The surface our binder covers is built from both strands and helices, with aromatic side chains along it and charged ones among them. It belongs to the bacterial UPF0225 protein HHL28_13285.

Here is the target: MDTCPCGSGRAYAQCCEPYLAGAAVPPTPEALMRSRYSAFAVNNIDYLEQTLLPETRADFNKAEVDQWSKEATWTGLDVRATEGGGEDDTEGWVEFVAKFRMQGKDLVHHETSRFQKAEGRWWYVDGIMGQRPRRVEKVGRNDPCPCGSGKKYKKCHGA

And here is our starting minibinder, 63 residues long: QYYTFEFIIMFYHLALKYAKNPKDQKKFLREMRRILKKNGKYGKKMEKDIKKIYEEVYEELNQ

This is the structural model for those sequences.
Amino acid sequence: MDTCPCGSGRAYAQCCEPYLAGAAVPPTPEALMRSRYSAFAVNNIDYLEQTLLPETRADFNKAEVDQWSKEATWTGLDVRATEGGGEDDTEGWVEFVAKFRMQGKDLVHHETSRFQKAEGRWWYVDGIMGQRPRRVEKVGRNDPCPCGSGKKYKKCHGA
Amino acid sequence: QYYTFEFIIMFYHLALKYAKNPKDQKKFLREMRRILKKNGKYGKKMEKDIKKIYEEVYEELNQ
């Protein structure tokens, strides 16, 4: 409980807790993404709904998220890259690997999440699995899987 | 092609239910398509990504 679940290395009280408590607003897409991860880790479903861009919030099913999220233990977060999201930007992206445990199995999810600035704050919009396309990527069978699992492509997403 | 984190993570939970038995793969696919249709989400890319989630879970359960 002392170390923030988001993996920043900072104490929770000095990292994500002020955001979850509503005492401060995350200043960047990365800060917002880390705070949402912490919200999953402490099962704060209201925060997850409240930080979605209102138009993507329509698909949010609070009861379903609450139900399955109680079966997860959030075991790590690795922020891989950010793009945009500076003071003068209105869009930003955060690439990350979320690690979690469900039903005794350690799982990972690789995502690039999209964020928009509106009304003086950042909102989570949506995301895609993996890296954001910038060119056609080709992955050999024996290359590490781009999901961040540590497995070879042929034994992971290439099977 | 675009979904929220909480939406896509649901499919890891769903895959854990069905990937224990190879005979249940068709049940997973049927349920995936029902959920996508209910939420107005269509496309081969989205189905491909969710199928990869199933494959990852299957691999993890059967190591």
């Amino acid at each position: 409980m002392d170390t923030c679940p988001c993996g920043s290395g900072r104490a929770y009280a000095q990292c994500c807790e002020p955001y979850l408590a509503g005492a401060a607003v995350p200043p960047t897409p990365e800060a917002l993404m880390r705070s949402r991860y912490s919200a999953f880790a402490v099962n704060n479903i209201d925060y997850l709904e409240q930080t979605l861009l209102p138009e993507t919030r329509a698909d949010f099913n609070k009861a379903e998220v609450d139900q399955w999220s109680k079966e997860a233990t959030w075991t790590g977060l690795d922020v891989r890259a950010t793009e945009g999201g500076g003071e003068d930007d209105t869009e930003g992206w955060v690439e990350f690997v979320a690690k979690f445990r469900m039903q005794g199995k350690d799982l990972v999810h690789h995502e690039t999440s999209r964020f928009q600035k509106a009304e003086g704050r950042w909102w989570y919009v949506d995301g895609i699995m993996g890296q954001r396309p910038r060119r056609v990527e080709k992955v050999g069978r024996n290359d590490p899987c781009p999901c961040g699992s540590g497995k070879k492509y042929k034994k992971c997403h290439g099977a | 092609q675009y979904y929220t984190f909480e939406f896509i993570i649901m499919f890891y939970h769903l895959a854990l239910k069905y990937a224990k038995n190879p005979k249940d793969q068709k049940k997973f696919l049927r349920e995936m398509r029902r959920i996508l249709k209910k939420n107005g989400k269509y496309g081969k890319k989205m189905e491909k990504d969710i199928k990869k989630i199933y494959e990852e879970v299957y691999e993890e359960l059967n190591q």

Every structure is a prediction, and every effect on binding is judged from the computed interface rather than measured.

The binder's opening loop runs beside the target strand that carries Gly127. Its first helix lies across the target's Phe40, Trp68, Phe100 and His109, while its third helix reaches the target's Lys105 and Met129. Each step makes one edit to the best design so far and is compared with it.

We begin with E55L, and predicted affinity holds about level. Neither glutamate nor leucine makes a lasting target contact from this spot on the binder's third helix, so the added hydrophobic surface seems to find no partner. We keep the starting design.

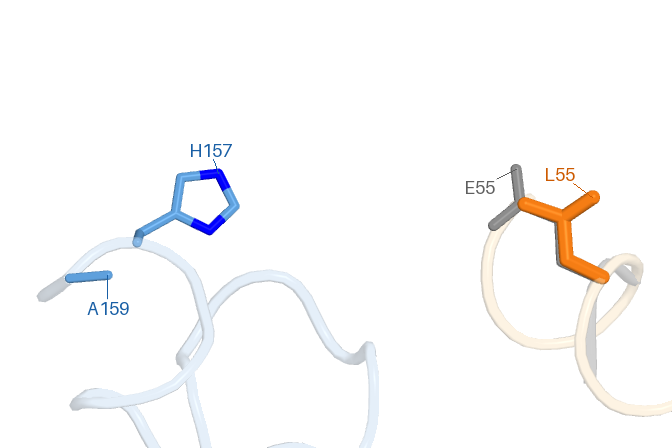
E55L is shown with the old side chain in gray, the new one in orange, and the target's His157 and Ala159 in blue. Dashes in these pictures mark polar contacts in a single prediction; the description keeps to bonds found in a majority of the models.

Next door, E56N is predicted to leave binding much as it was. An acid becomes a shorter, neutral amide, and neither engages the target steadily. The binder keeps Glu56.

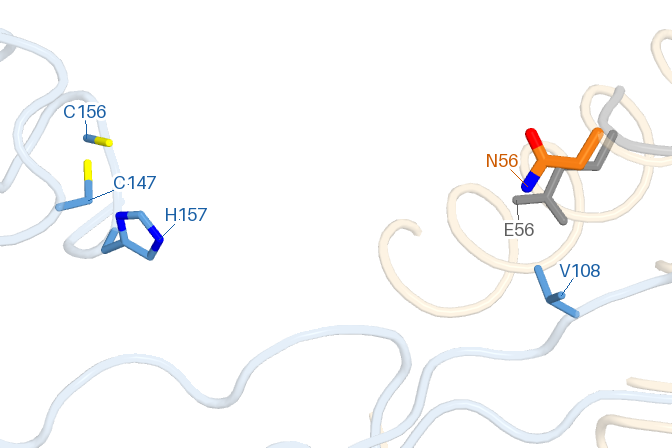
E56N is drawn with the target's Val108, Cys147, Cys156 and His157.

With K52N, on the same helix, predicted affinity falls sharply. Neither side chain has a steady target contact here, so direct contacts don't explain the result. Farther off, binder Phe5 loses target Tyr124, binder Ile9 trades target His109 for Trp74, and binder His13 no longer rests against target Glu71. The effect may be indirect, and we keep the lysine.

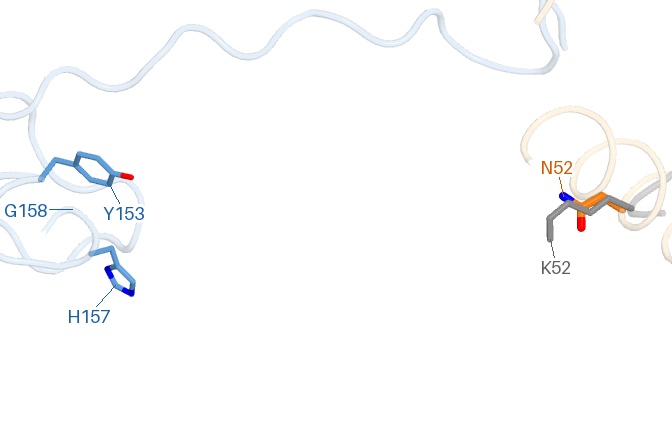
K52N is drawn with the target's Tyr153, His157 and Gly158.

Now to the first helix, where I8F is predicted to boost binding. The binder's Ile8 touches only the target's His109. Phenylalanine keeps that contact and extends to the target's Glu111, Gly127, Ile128 and Met129, so the broad ring probably covers strand surface that isoleucine cannot reach. Binder Glu6, Ile9 and Glu60 also pick up target Trp68, Trp74 and Leu107, respectively. We carry I8F forward.

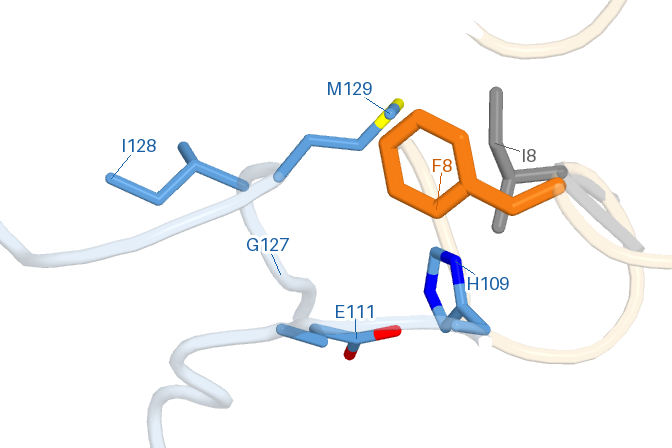
I8F appears with the target's His109, Glu111, Gly127, Ile128 and Met129.

A turn away we try F5L, and predicted affinity falls. The binder's Phe5 nestles among the target's Phe40, Trp74, Phe96, Ala98, His109, Glu111 and Tyr124. Leucine retains the backbone hydrogen bond to Tyr124, but its side chain meets only Phe40 and His109. It seems too small, and the wrong shape, for this aromatic pocket. Phenylalanine stays.

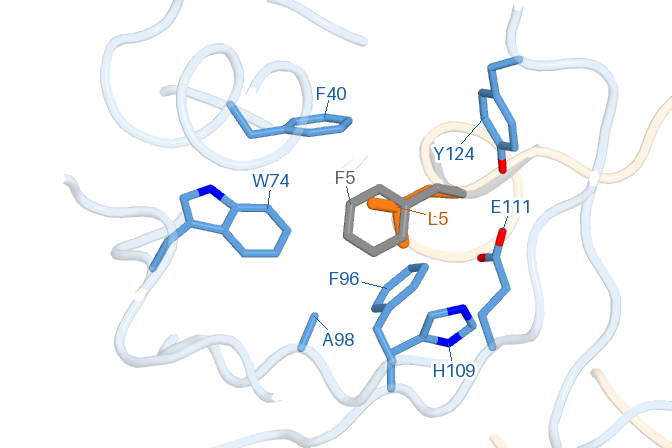
F5L appears among target residues including Phe40, Trp74, Phe96 and Tyr124.

The edit Y12T is predicted to diminish binding. From the first helix, binder Tyr12 lies against the target's Phe100, Leu107 and His109, and hydrogen-bonds to His109 and the backbone of Val108. Threonine keeps only Phe100. It too has a hydroxyl, but presumably on too short a stalk to reach those partners, and we set it aside.

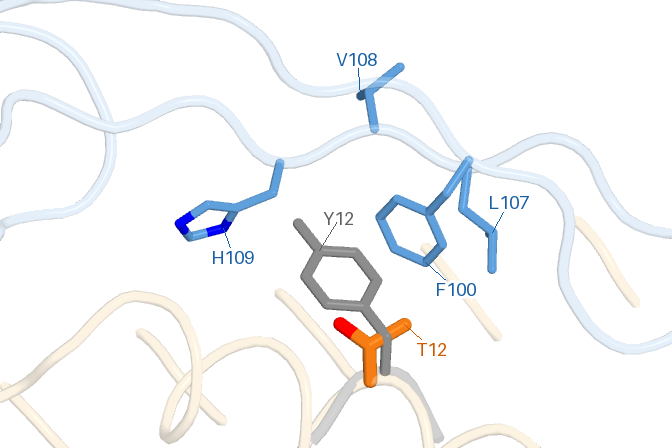
Y12T is shown with the target's Phe100, Leu107, Val108 and His109.

We reverse a charge with E6R, and predicted affinity hardly moves. The binder's Glu6, early in the first helix, forms a salt bridge with target Arg36 and leans on target Phe40, Phe60, Val65 and Trp68. Arginine keeps Phe60 and Val65 and pairs with the target's Asp59 instead. One salt bridge apparently stands in for the other. The best design so far retains glutamate.

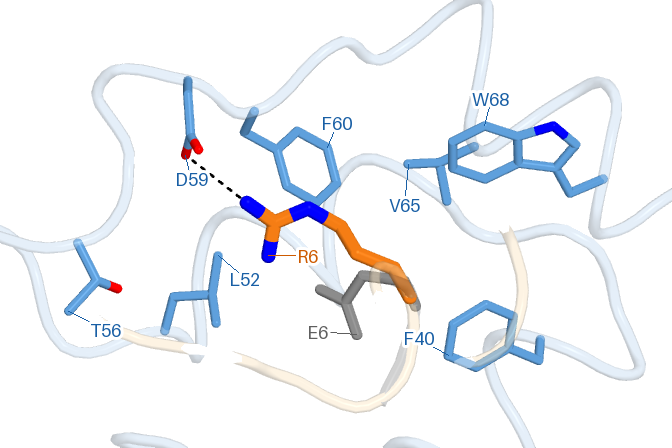
E6R appears among target residues including Asp59, Phe60 and Val65.

At the same position, E6L is predicted to diminish binding greatly. Leucine still touches the target's Phe40, Phe60 and Val65, but it loses Trp68 and can form no salt bridge. Nearby, binder Ile9 lets go of target Trp68 and His109. Taken with arginine, this suggests that the position needs a charged side chain with a partner, however oily its neighbours look. Glutamate stays.

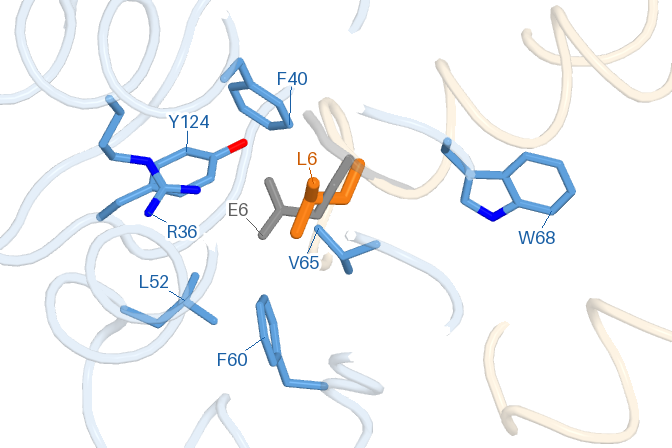
E6L appears among target residues including Arg36, Phe40, Phe60 and Val65.

In the opening loop we make Y3M, and predicted affinity rises. Both residues form the same backbone-to-backbone hydrogen bond with target Gly127, so the visible gains lie with the neighbours. Binder Gln1 now meets target Thr56, and binder Tyr2 gains a backbone hydrogen bond to target Asp126 and contact with target Ile128. Perhaps methionine lets the loop settle more closely along the strand. Y3M joins I8F in the best design so far.

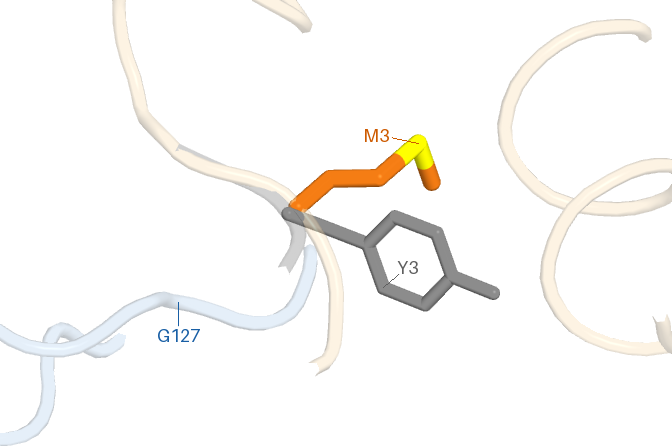
Y3M is shown with the target's Gly127.

Back on the first helix, H13Y leaves predicted binding about the same. Either ring sits against the target's Trp68, Glu71 and Met102. The histidine's hydrogen bond to Glu71 disappears, while binder Lys20 gains one to target Gln103, which may offset it. We stay with histidine.

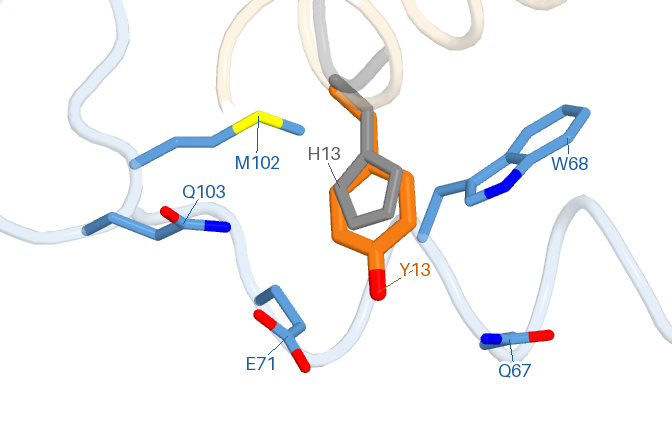
H13Y is drawn with the target's Gln67, Trp68, Glu71, Met102 and Gln103.

The next step is M3Q, and predicted affinity falls steeply. Glutamine gives up the backbone bond to target Gly127, hydrogen-bonds to target Thr56, and touches target Leu52 and Tyr124. The binder shifts, and its Tyr2 leaves target Asp126 and takes over the bond to Gly127. It looks as though a polar side chain, by finding its own partner, pulls the loop out of register. We keep methionine.

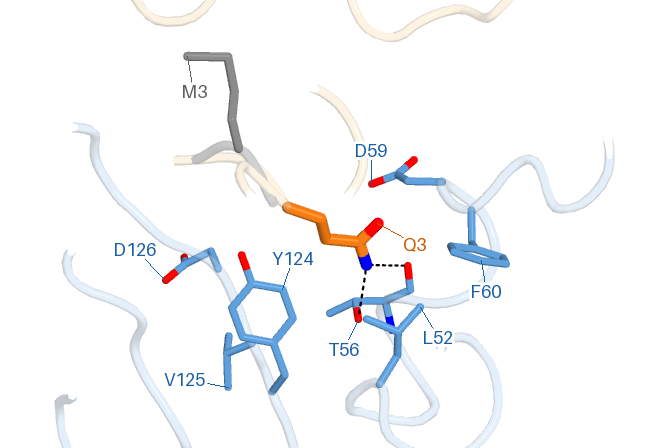
M3Q appears among target residues including Leu52, Thr56 and Tyr124.

On the third helix, E60A is predicted to diminish binding. The binder's Glu60 rests against the target's Lys105 and Leu107, which alanine only grazes. Binder Val57 gains contact with Leu107, evidently without making up the difference. Glutamate's length, and possibly its negative charge near the lysine, seem useful, and it stays.

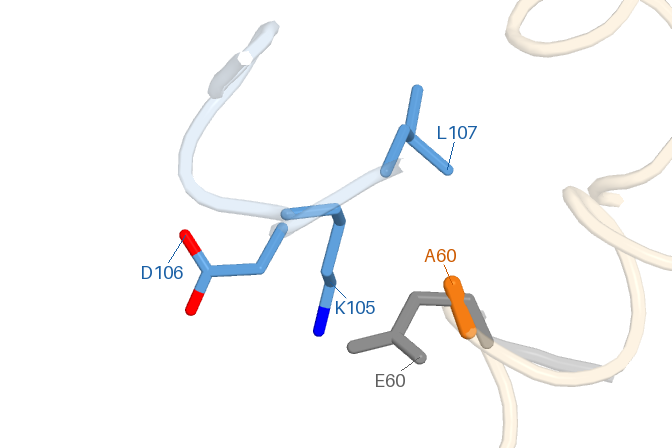
E60A is shown with the target's Lys105, Asp106 and Leu107.

With K20D, predicted affinity is essentially unchanged. The binder's Lys20, in the loop after the first helix, just brushes target Gln103, and aspartate has no lasting contact at all. There is probably little here to lose, and the edit is not carried forward.

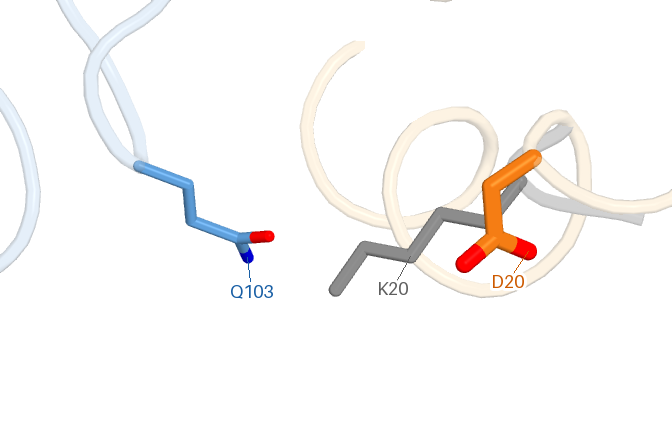
K20D is drawn with the target's Gln103.

Then comes L61I, which is predicted to make little difference to binding. Both isomers touch target Lys105 from the end of the binder's third helix, so this contact seems indifferent to where the side chain branches. Leucine remains.

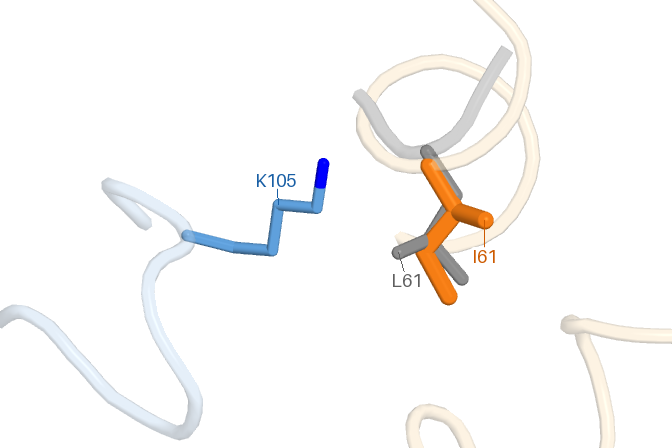
L61I is shown with the target's Lys105.

We return to the first helix with F5M, and predicted affinity falls a long way. Methionine reaches the target's Phe40, Trp74 and His109 but loses Phe96, Ala98 and Tyr124. Its backbone now bonds to target His109 and Glu111, and the binder moves on the surface. As with leucine, being hydrophobic isn't enough; the flat, rigid ring probably both fills the pocket and fixes the helix in place. The binder keeps Phe5.

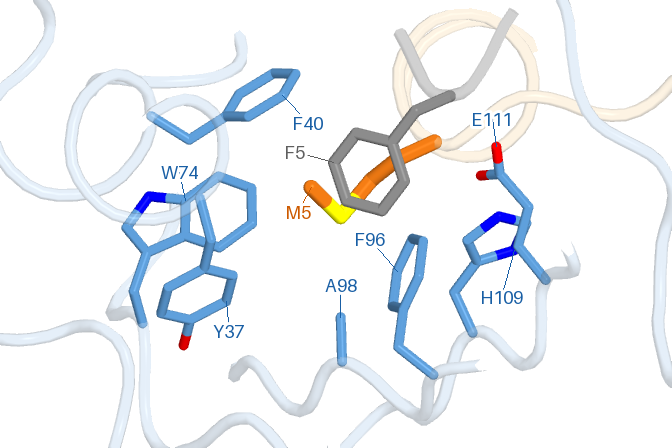
F5M appears among target residues including Phe40, Trp74, Phe96 and His109.

Farther along that helix, L16R is predicted to diminish binding. The binder's Leu16 fits against the target's Met102, Gln103, Lys105 and Leu107. Arginine holds on to Gln103 alone, adding a hydrogen bond there. That bond seems a poor exchange for nonpolar contact, and a positive charge near target Lys105 may be unwelcome. We retain leucine.

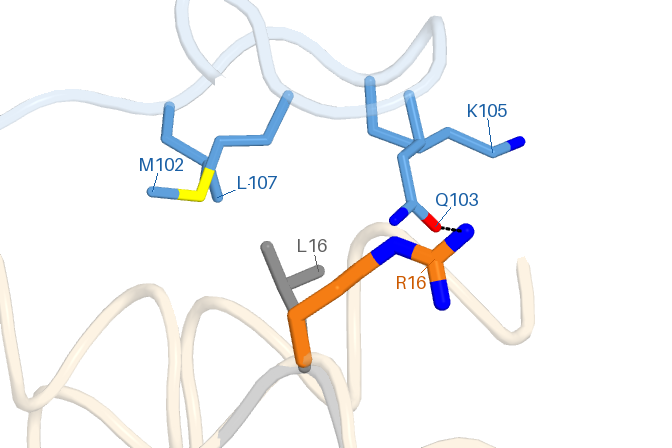
L16R is drawn with the target's Met102, Gln103, Lys105 and Leu107.

On the second helix we try N39Y, and predicted affinity falls. The binder's Asn39 scarcely reaches target Asp59, whereas tyrosine lies against it and hydrogen-bonds to it. These added contacts don't explain the loss. Asparagine stays.

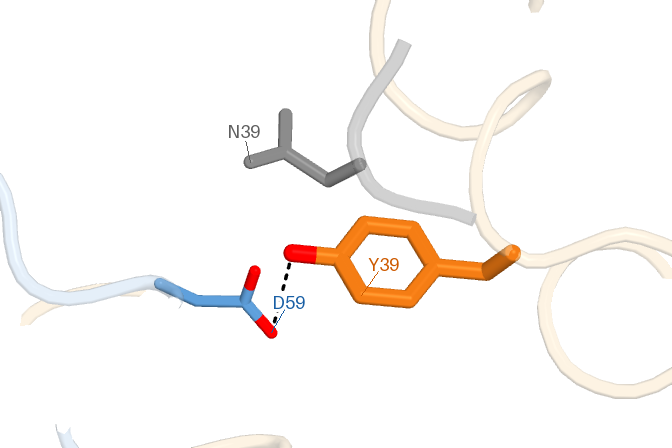
N39Y is shown with the target's Asp59, with the old binder laid onto the new pose.

The edit Y12H, on the first helix, is predicted to diminish binding. Histidine preserves much of what tyrosine does, touching the target's Phe100, Leu107 and His109 and bonding to the backbone of Val108. What it lacks is the hydrogen bond to His109. Threonine lacks it too, which suggests that a hydroxyl at the far end of a ring suits this site. We keep tyrosine.

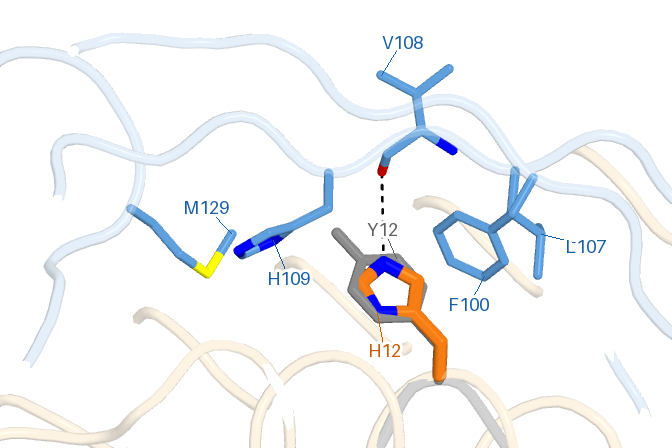
Y12H appears with the target's Phe100, Leu107, Val108, His109 and Met129.

So the best design overall carries I8F and Y3M. It is predicted to bind better than the start, and its interface is modelled with confidence.

Here is its sequence: QYMTFEFFIMFYHLALKYAKNPKDQKKFLREMRRILKKNGKYGKKMEKDIKKIYEEVYEELNQ

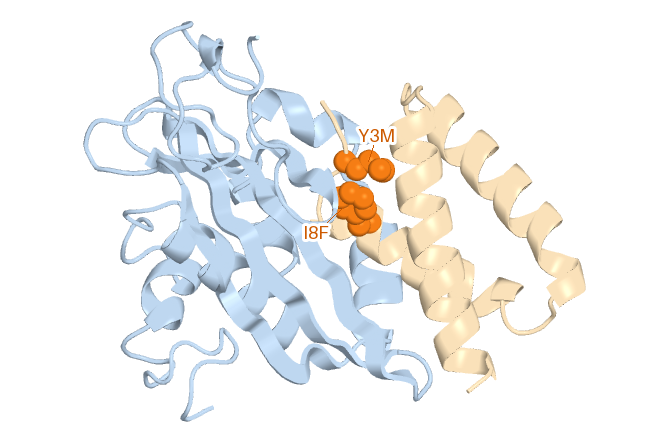
The whole final complex has the target in pale blue, the binder in pale orange, and the side chains changed by Y3M and I8F as orange spheres.

What, then, does this target want? The predictions favor a binder whose first helix presents aromatic rings: Phe5 in the pocket lined by target Phe40, Trp74 and Phe96; Phe8 spanning the strands from target His109 to Met129; and Tyr12 bonding to target Val108 and His109. They favor a salt-bridging side chain at binder position 6, where glutamate and arginine both serve, and a nonpolar leucine at 16. Position 13 accepts histidine or tyrosine.

Around that helix, they favor methionine at binder position 3, with its backbone paired to target Gly127, and glutamate at 60, beside target Lys105. Binder Lys52 and Asn39 are worth keeping for less obvious reasons, while the edits tried at 20, 55, 56 and 61 matter little. What the predictions warn against is removing the ring at binder position 5, shortening 12 or 60, or placing leucine at 6, arginine at 16 or glutamine at 3, even when the replacement brings a new hydrogen bond.